# Mutational analysis of a nanobody designed against a cyclic nucleotide-binding domain protein

The target was a cyclic nucleotide-binding domain protein from Alteromonadales: MTVLSAFTPQSATELAIKPLWQYLLSLGAKPAALTPLLTQARILEPQPNELLLSQGEQQTSAYYVVDGIVRACHYAQEGTERCKEFYFEGELCFLYISWLKQEVAPYQLEAVTRCKLVQMPLSILDDAGMQGVQLALLKQQLLYKEQKEAFLLLNTPEQRYLYLLEHFPLWVARLTHAQLANYIGITAISLSRIRKRLQDSR

The starting binder was a 116-residue nanobody: QVQLVESGGGLVRTGGSLRLSCAASGSTFSNNPIKWYRQAPGLQREWIATIYPTGSASYASSVEGRFTGSRENEETVYLYLNNLEPEDTAVYYCEVFIKFLFQSYWGQGTQVTVSS

A model of the two together, with the target as the first chain:
């Protein structure tokens, strides 16, 4: 059934969801399983710091990032922020542990920048025609988390920052130094000292 | 195994235009940003543009307004170089970074030469 794999939008809403539609197809979605997106997906344009999911709430949606940056953070009772992940254009943003365990969100999702997002009901992933998508998402998440864990365990703080400079230049350009430090598991003060040492050794 | 191939370089006069392409071969990596870099002789490699899977793009200030990136399909990205200056002379590379593999893949580069 190849004729239905081509998505030709007929409205502004259909055009806006096209990137999410094509992304899910690329992960193995059956075209018929994507039909609910035509009526159930919503376009959101949150401002910086606007919440998409509050810590402690039930997760019911995933967010495809068309433009901007989203982050997942934990806020402790004393107000301390722990940022676990950043999501950039082309990523489908949601909390896997809440999805897999059917538990409330242990992290908050919030816009870092002004964003353009396509919100979809997370339940769409449960359709039988979405089994390929689930497998692809789980494989990608597992590979990513395994490699990030190894990255953090096997590298010094300076080596981690040098790796970001070489391989993540868009993150370096678009995130604050405090956010970069959080991502590589060091303090902003430690990162400042590393950056000064690297600048002085030029 | 991801392989990238750049093409479209050549010799042009100041003020001229070129279209570079970056094609993936051997695999499909449809949901990854494609980045363009350039390296002039004796200088460090410079990031110049990123074309996201969503169709949006970002540019370095040195080329903004003159260079335009577009994604043609899942396997091909273009970079349109307009109003070229001699300082744009460099080898142009495309790169894909695959976040969940923690790995970059680079092409061999295509030479752009801008004569005065």

Residues are numbered sequentially along each chain, without an antibody numbering scheme. All structures and binding outcomes were computed rather than measured.

The site combined target helices bearing Y23, Q140 to F151 and Y163 to W171 with a strand and loop region around Y64, V66 and E85 to E91. The binder's CDR3 lay against the Y144 and H167 helices, where its K99 formed salt bridges with target E85 and E91. CDR1 met target Y23, and CDR2 reached target V66, E89 and L170. Each mutant was compared with the current lead, initially the starting design. All mutations were in the binder.

1. T54S shortened a CDR2 threonine that rested against target Y64 and V66 and hydrogen-bonded to the V66 backbone. Predicted binding was essentially unchanged, and the mutation was not kept. Serine only grazed V66, while binder N31 gained a hydrogen bond to target Y64. The threonine's contacts appeared dispensable or easily offset.

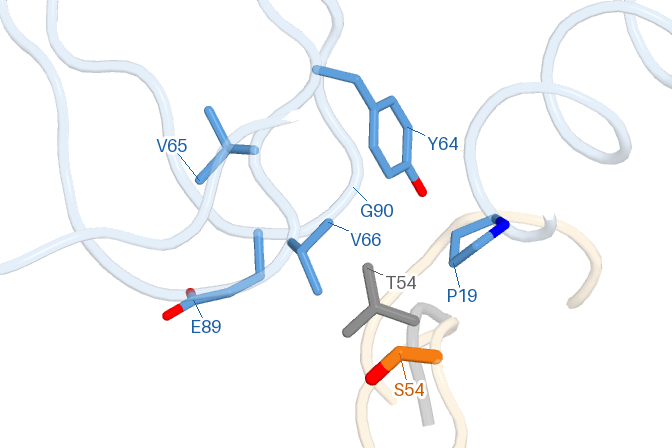
T54S near target Y64 and V66, with the old side chain in gray, the new in orange and target residues in blue. Only one of the repeated predictions is pictured each time, with dashes for its possible hydrogen bonds; the text counts only contacts that most of the models share.

2. F100W enlarged a CDR3 aromatic that lay against target Q140, L143 and Y144 and shared a backbone hydrogen bond with Y144. The mutant was predicted to bind more tightly and became the current lead. Tryptophan kept the same partners, so its broader ring may simply have covered this helix face better.

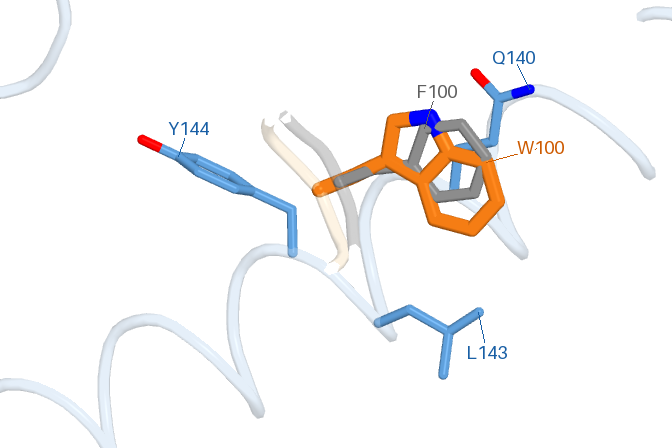
F100W beside target Q140, L143 and Y144.

3. W100G removed that ring from target Q140, L143 and Y144. The mutant ranked far lower and was discarded. It could not be placed on the target with confidence. Besides giving up packing, glycine probably made the CDR3 backbone too flexible to hold its shape.

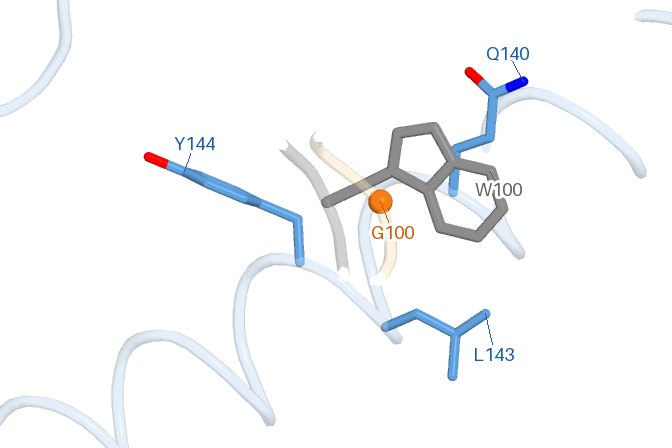
W100G with target Q140, L143 and Y144.

4. Y52N+L101E replaced a CDR2 tyrosine that touched target E89 and L170 and hydrogen-bonded to R174, along with a CDR3 leucine that skimmed target L143 and Q147. The pair came out ahead in the prediction and was carried forward. N52 retained only E89, and E101 brushed Q147. Binder N31 exchanged its hydrogen bond to target G90 for one to S26, binder Y37 and F97 gained target P169 and W171 respectively, and binder K35 and T50 lost contacts. The nanobody seemed to have settled differently, though this mutant could not show which mutation was responsible.

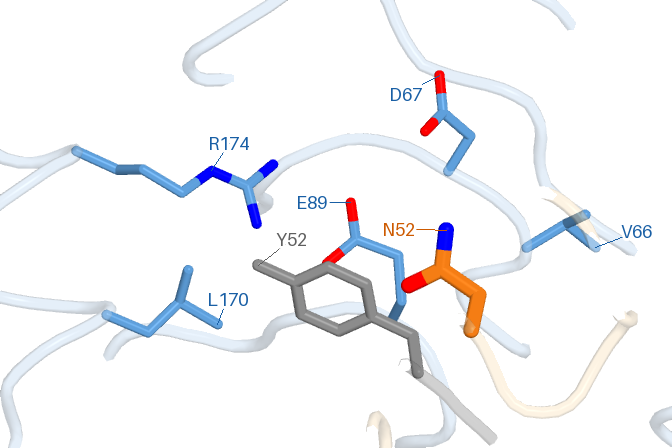
Y52N near target E89, L170 and R174.

5. S104Y put a large ring in place of a CDR3 serine that was packed against and hydrogen-bonded to target H167. Predicted binding was much weaker, so the lead stood. Tyrosine reached target Y163 and still bonded to H167, but binder Y37, K99 and W100 lost contacts with target P169, W171 and Q147, respectively. The extra bulk probably pushed neighbouring parts of the interface apart.

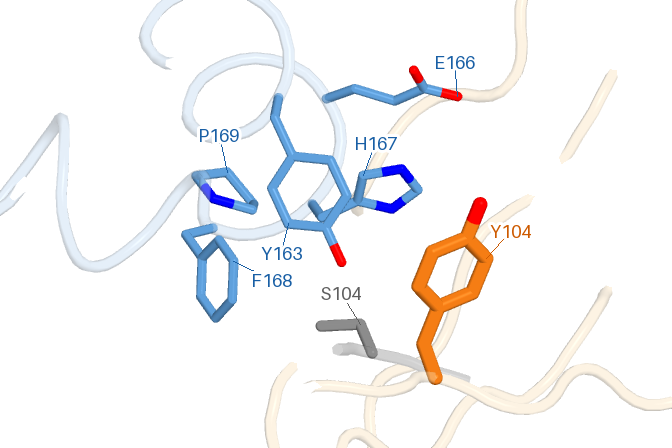
S104Y beside target Y163 and H167.

6. F97L altered a CDR3 residue seated against target F168 and W171. The result was a predicted gain, and this mutant became the current lead. Leucine touched the same rings, suggesting that a smaller, branched hydrocarbon fitted them more comfortably than another aromatic did.

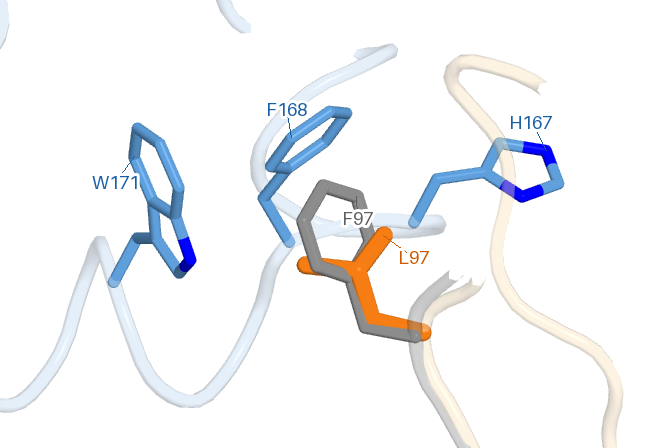
F97L against target F168 and W171.

7. N52F+P53S+L97N changed the asparagine on target E89, a CDR2 proline at the fringe of target Y64 and G90, and the leucine on target F168 and W171. The mutant came out far behind in the prediction and was dropped. F52 stayed on E89, and S53 grazed Y64. N97 kept F168 and bonded to the target H167 backbone but lost W171, while binder Q103 left H167. A polar amide on an aromatic patch was a plausible cause, although the CDR2 mutations could also have contributed.

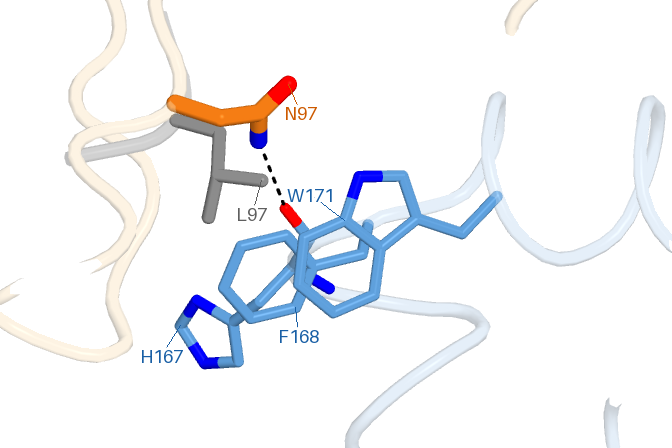
L97N with target H167, F168 and W171.

8. N52Y restored the original tyrosine where asparagine touched target E89. It ranked far lower and was rejected. Tyrosine recovered its hydrogen bond to target R174, and binder T54 and W100 regained earlier contacts, but binder P33, K35 and T54 came away from target E89, L170 and P19, respectively. The smaller residue apparently allowed a better overall seating, which also pointed to Y52N as a contributor in mutant 4.

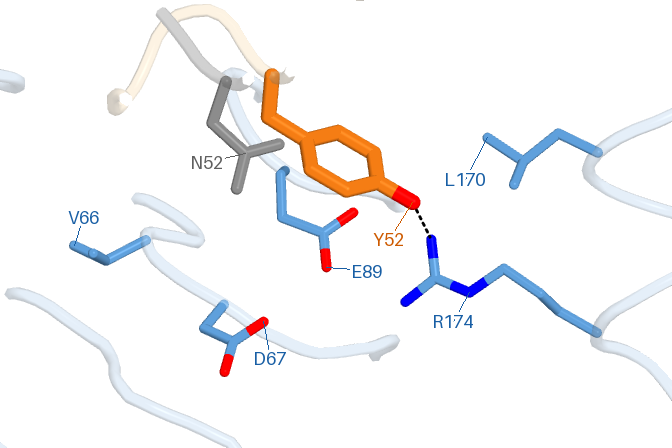
N52Y near target E89, L170 and R174.

9. P33N+F102W replaced a CDR1 proline resting on target E89 and a CDR3 phenylalanine enclosed by target Y144, Q147, K148, F151, Y163, F168 and Y183. The mutant was predicted to bind much more weakly and was not kept. N33 made only marginal contact with E89, whereas W102 kept all the phenylalanine's partners, including its backbone hydrogen bond to Y163. Either a loosened CDR1 or a crowded pocket could have accounted for the result.

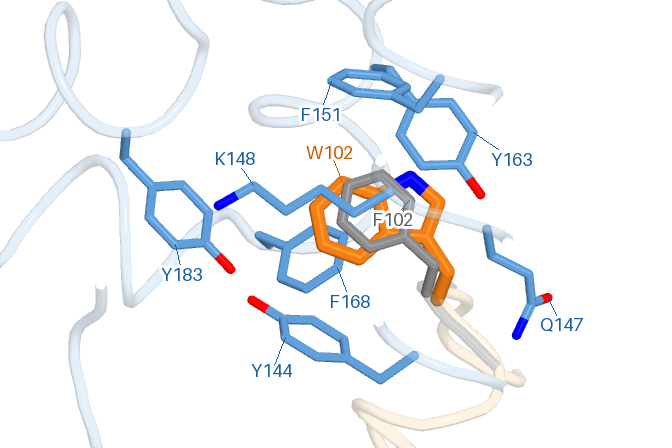
F102W among target Y144, F151, Y163, F168 and Y183.

10. L97K introduced a positive charge where leucine met target F168 and W171. This gave a large predicted loss, leaving the lead unchanged. No reliable binding pose emerged. Burying lysine's charge here would probably have cost more than its hydrocarbon stem could repay.

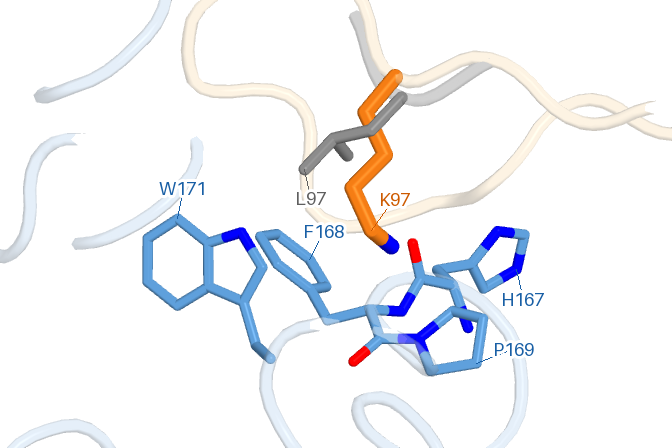
L97K laid onto the lead's pose, near target F168 and W171.

11. E95Q neutralised a glutamate at the base of CDR3 that only skirted target H167 and P169. The mutant ranked about level with the lead and was not adopted. Glutamine was equally peripheral, although binder W100 regained its backbone bond to target Y144. The charge seemed to matter little.

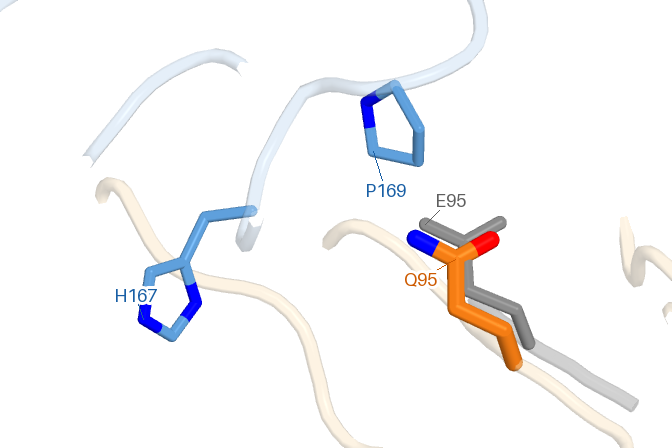
E95Q near target H167 and P169.

12. N31I+T54S+E95Q changed a CDR1 asparagine that touched target Y23 and hydrogen-bonded to S26, the threonine now resting on target P19, and the glutamate near target H167 and P169. Predicted binding was stronger, and all three mutations entered the current lead. I31 packed against Y23 and S26, while S54 and Q95 stayed marginal. In the binder framework, R45 gained a salt bridge and W106 a hydrogen bond with target E166. Because T54S and E95Q had each been neutral, hydrophobic packing by I31 was the likeliest explanation, though N31I was never tested alone.

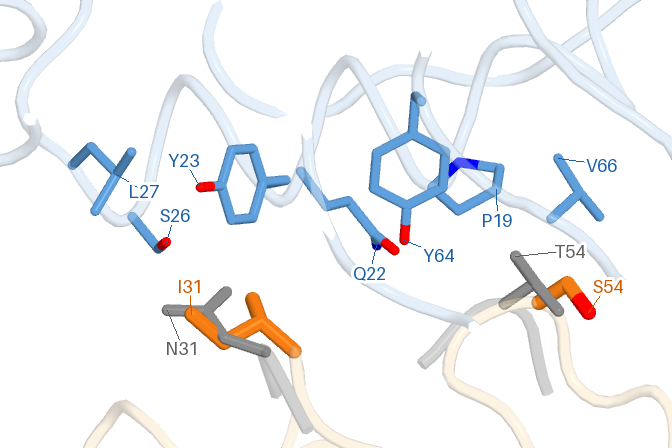
N31I and T54S near target P19, Y23, S26 and V66.

13. P33A exchanged the CDR1 proline on target E89 for alanine. The mutant fell far behind in the prediction and was set aside. Its position on the target was uncertain. Proline restricts the backbone and may have held CDR1 in shape, so its removal could also have sufficed to explain mutant 9.

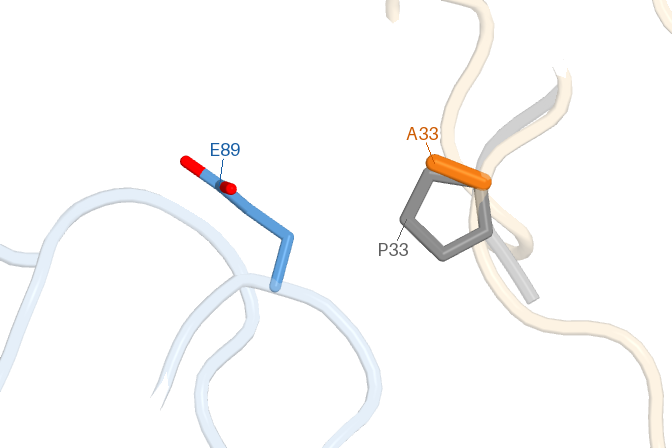
P33A laid onto the lead's pose, beside target E89.

14. F102R placed arginine in the pocket where phenylalanine contacted target Y144, Q147, K148, F151, Y163 and F168. Predicted binding was far weaker, and the lead was retained. The modelling settled on no dependable pose. A cation was probably ill suited to a largely aromatic pocket already bordered by a lysine.

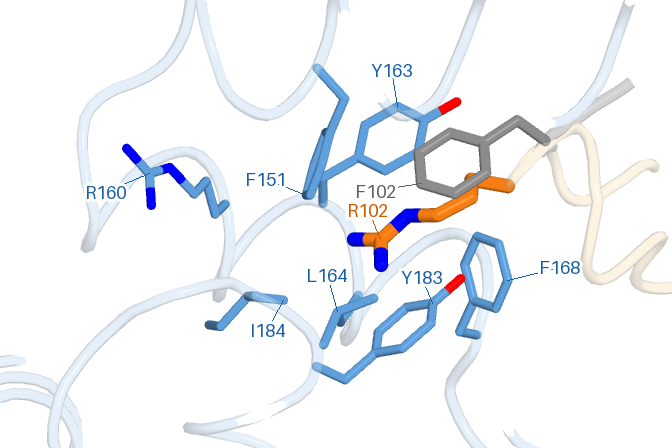
F102R laid onto the lead's pose, among target F151, Y163, F168 and Y183.

15. S104H substituted an imidazole for the serine bonded to target H167. It ranked much lower and was discarded. Histidine still packed against and hydrogen-bonded to H167, but binder Q103 lost that residue, and binder R45 and W106 lost target E166. As with tyrosine, the ring seemed to keep its local contacts at its neighbours' expense.

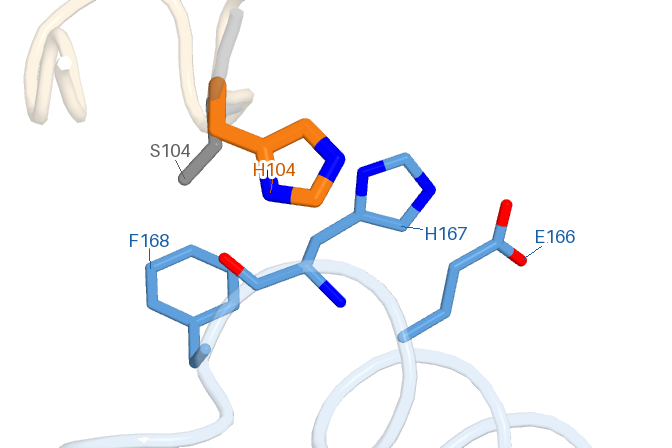
S104H beside target E166 and H167.

16. S54G+W100S+E101N changed the serine at the edge of target P19 and V66, the tryptophan that lay on target Q140 and L143 with a backbone bond to Q147, and the glutamate grazing Q147. Predicted binding was about the same, and the lead stayed in place. G54 and N101 remained peripheral. S100 kept Q140 and the backbone bond but lost L143, and binder R45 lost its bridge to target E166. A ring at position 100 was thus not essential in this combination, consistent with flexibility having harmed the earlier W100G mutant, although the other mutations may have compensated.

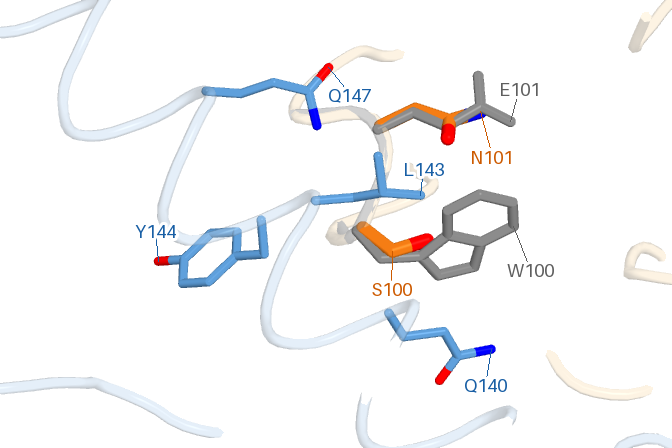
W100S and E101N near target Q140, L143 and Q147.

17. S54K+E101Q altered the marginal serine near target P19 and V66 and the marginal glutamate near target Q147. The prediction showed a large loss, and neither mutation was kept. K54 reached target Q22, Q101 still brushed Q147, and binder S104 gained a hydrogen bond to target H167. However, binder R45 and W106 both lost target E166. Since an amide at position 101 had been tolerated in mutant 16, the long, charged lysine was the likelier cause, perhaps by shifting the pose.

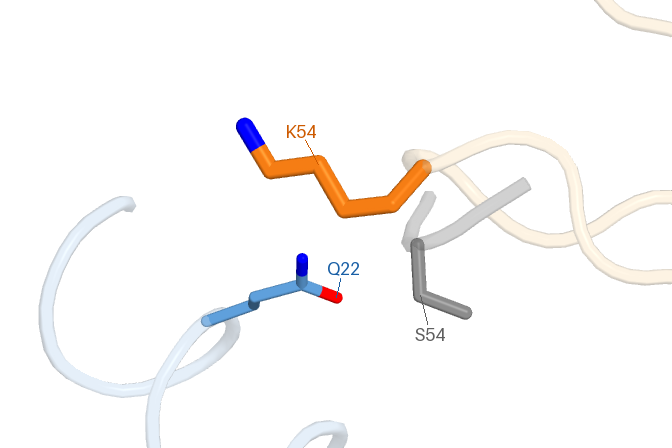
S54K near target Q22, with the old binder laid onto the new pose.

18. L97F+S104T replaced the leucine on target F168 and W171 and added a methyl group to the serine on target H167. The mutant was predicted to bind more weakly and was not adopted. F97 touched the same rings, but T104 kept only a hydrogen bond to the H167 backbone. Binder R45, K99 and Q103 lost target E166, W171 and H167, respectively. Both mutations added bulk where smaller residues had fared better, so either may have contributed.

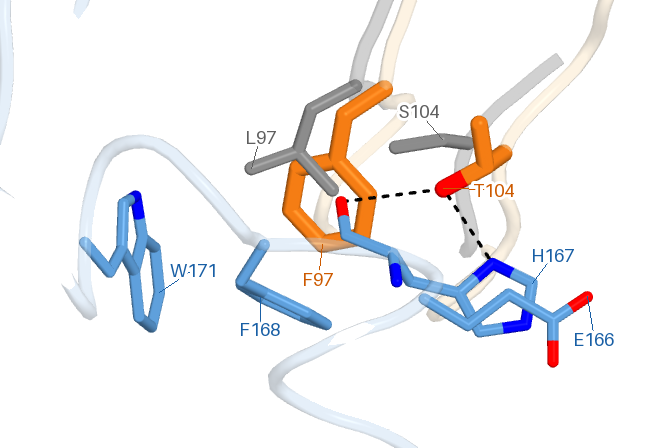
L97F and S104T near target H167, F168 and W171.

The best design was mutant 12, which carried N31I+Y52N+T54S+E95Q+F97L+F100W+L101E. It ranked far higher than the starting nanobody in the prediction, and its interface was modelled with confidence.

Final sequence: QVQLVESGGGLVRTGGSLRLSCAASGSTFSINPIKWYRQAPGLQREWIATINPSGSASYASSVEGRFTGSRENEETVYLYLNNLEPEDTAVYYCQVLIKWEFQSYWGQGTQVTVSS

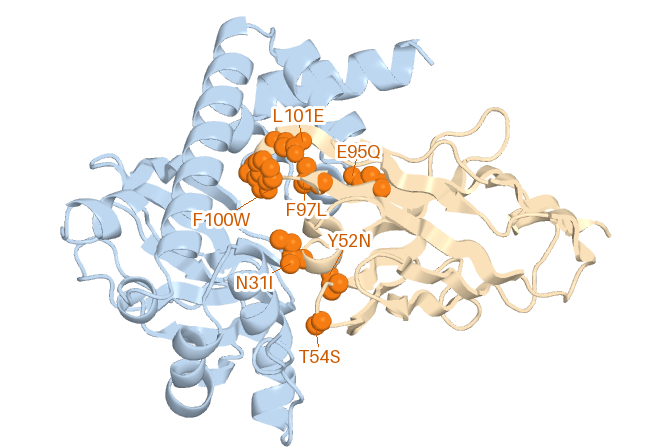
The final complex, with the target in pale blue, the binder in pale orange and side chains that differ from the start as orange spheres.

Overall, the predictions favored a binder anchored through CDR3, with F102 in the aromatic pocket around target F151, Y163 and F168, leucine at 97 against target F168 and W171, and a small serine at 104 beside target H167. Binder K99 paired with target E85 and E91 in both the starting and final designs, though it was never varied. Tryptophan at 100 was preferred to phenylalanine on target Q140 and L143, while serine was tolerated in one combination. Outside CDR3, the predictions favored proline at 33 and a compact asparagine at 52, both on target E89, and probably a hydrophobic residue at 31 on target Y23. Framework contacts with target E166, P169 and L170 completed the interface, and binder positions 54, 95 and 101 accepted modest changes. The predictions argued against positive charge at 97 or 102, rings at 104, tyrosine at 52, glycine at 100, removal of the proline at 33 and, less certainly, lysine at 54.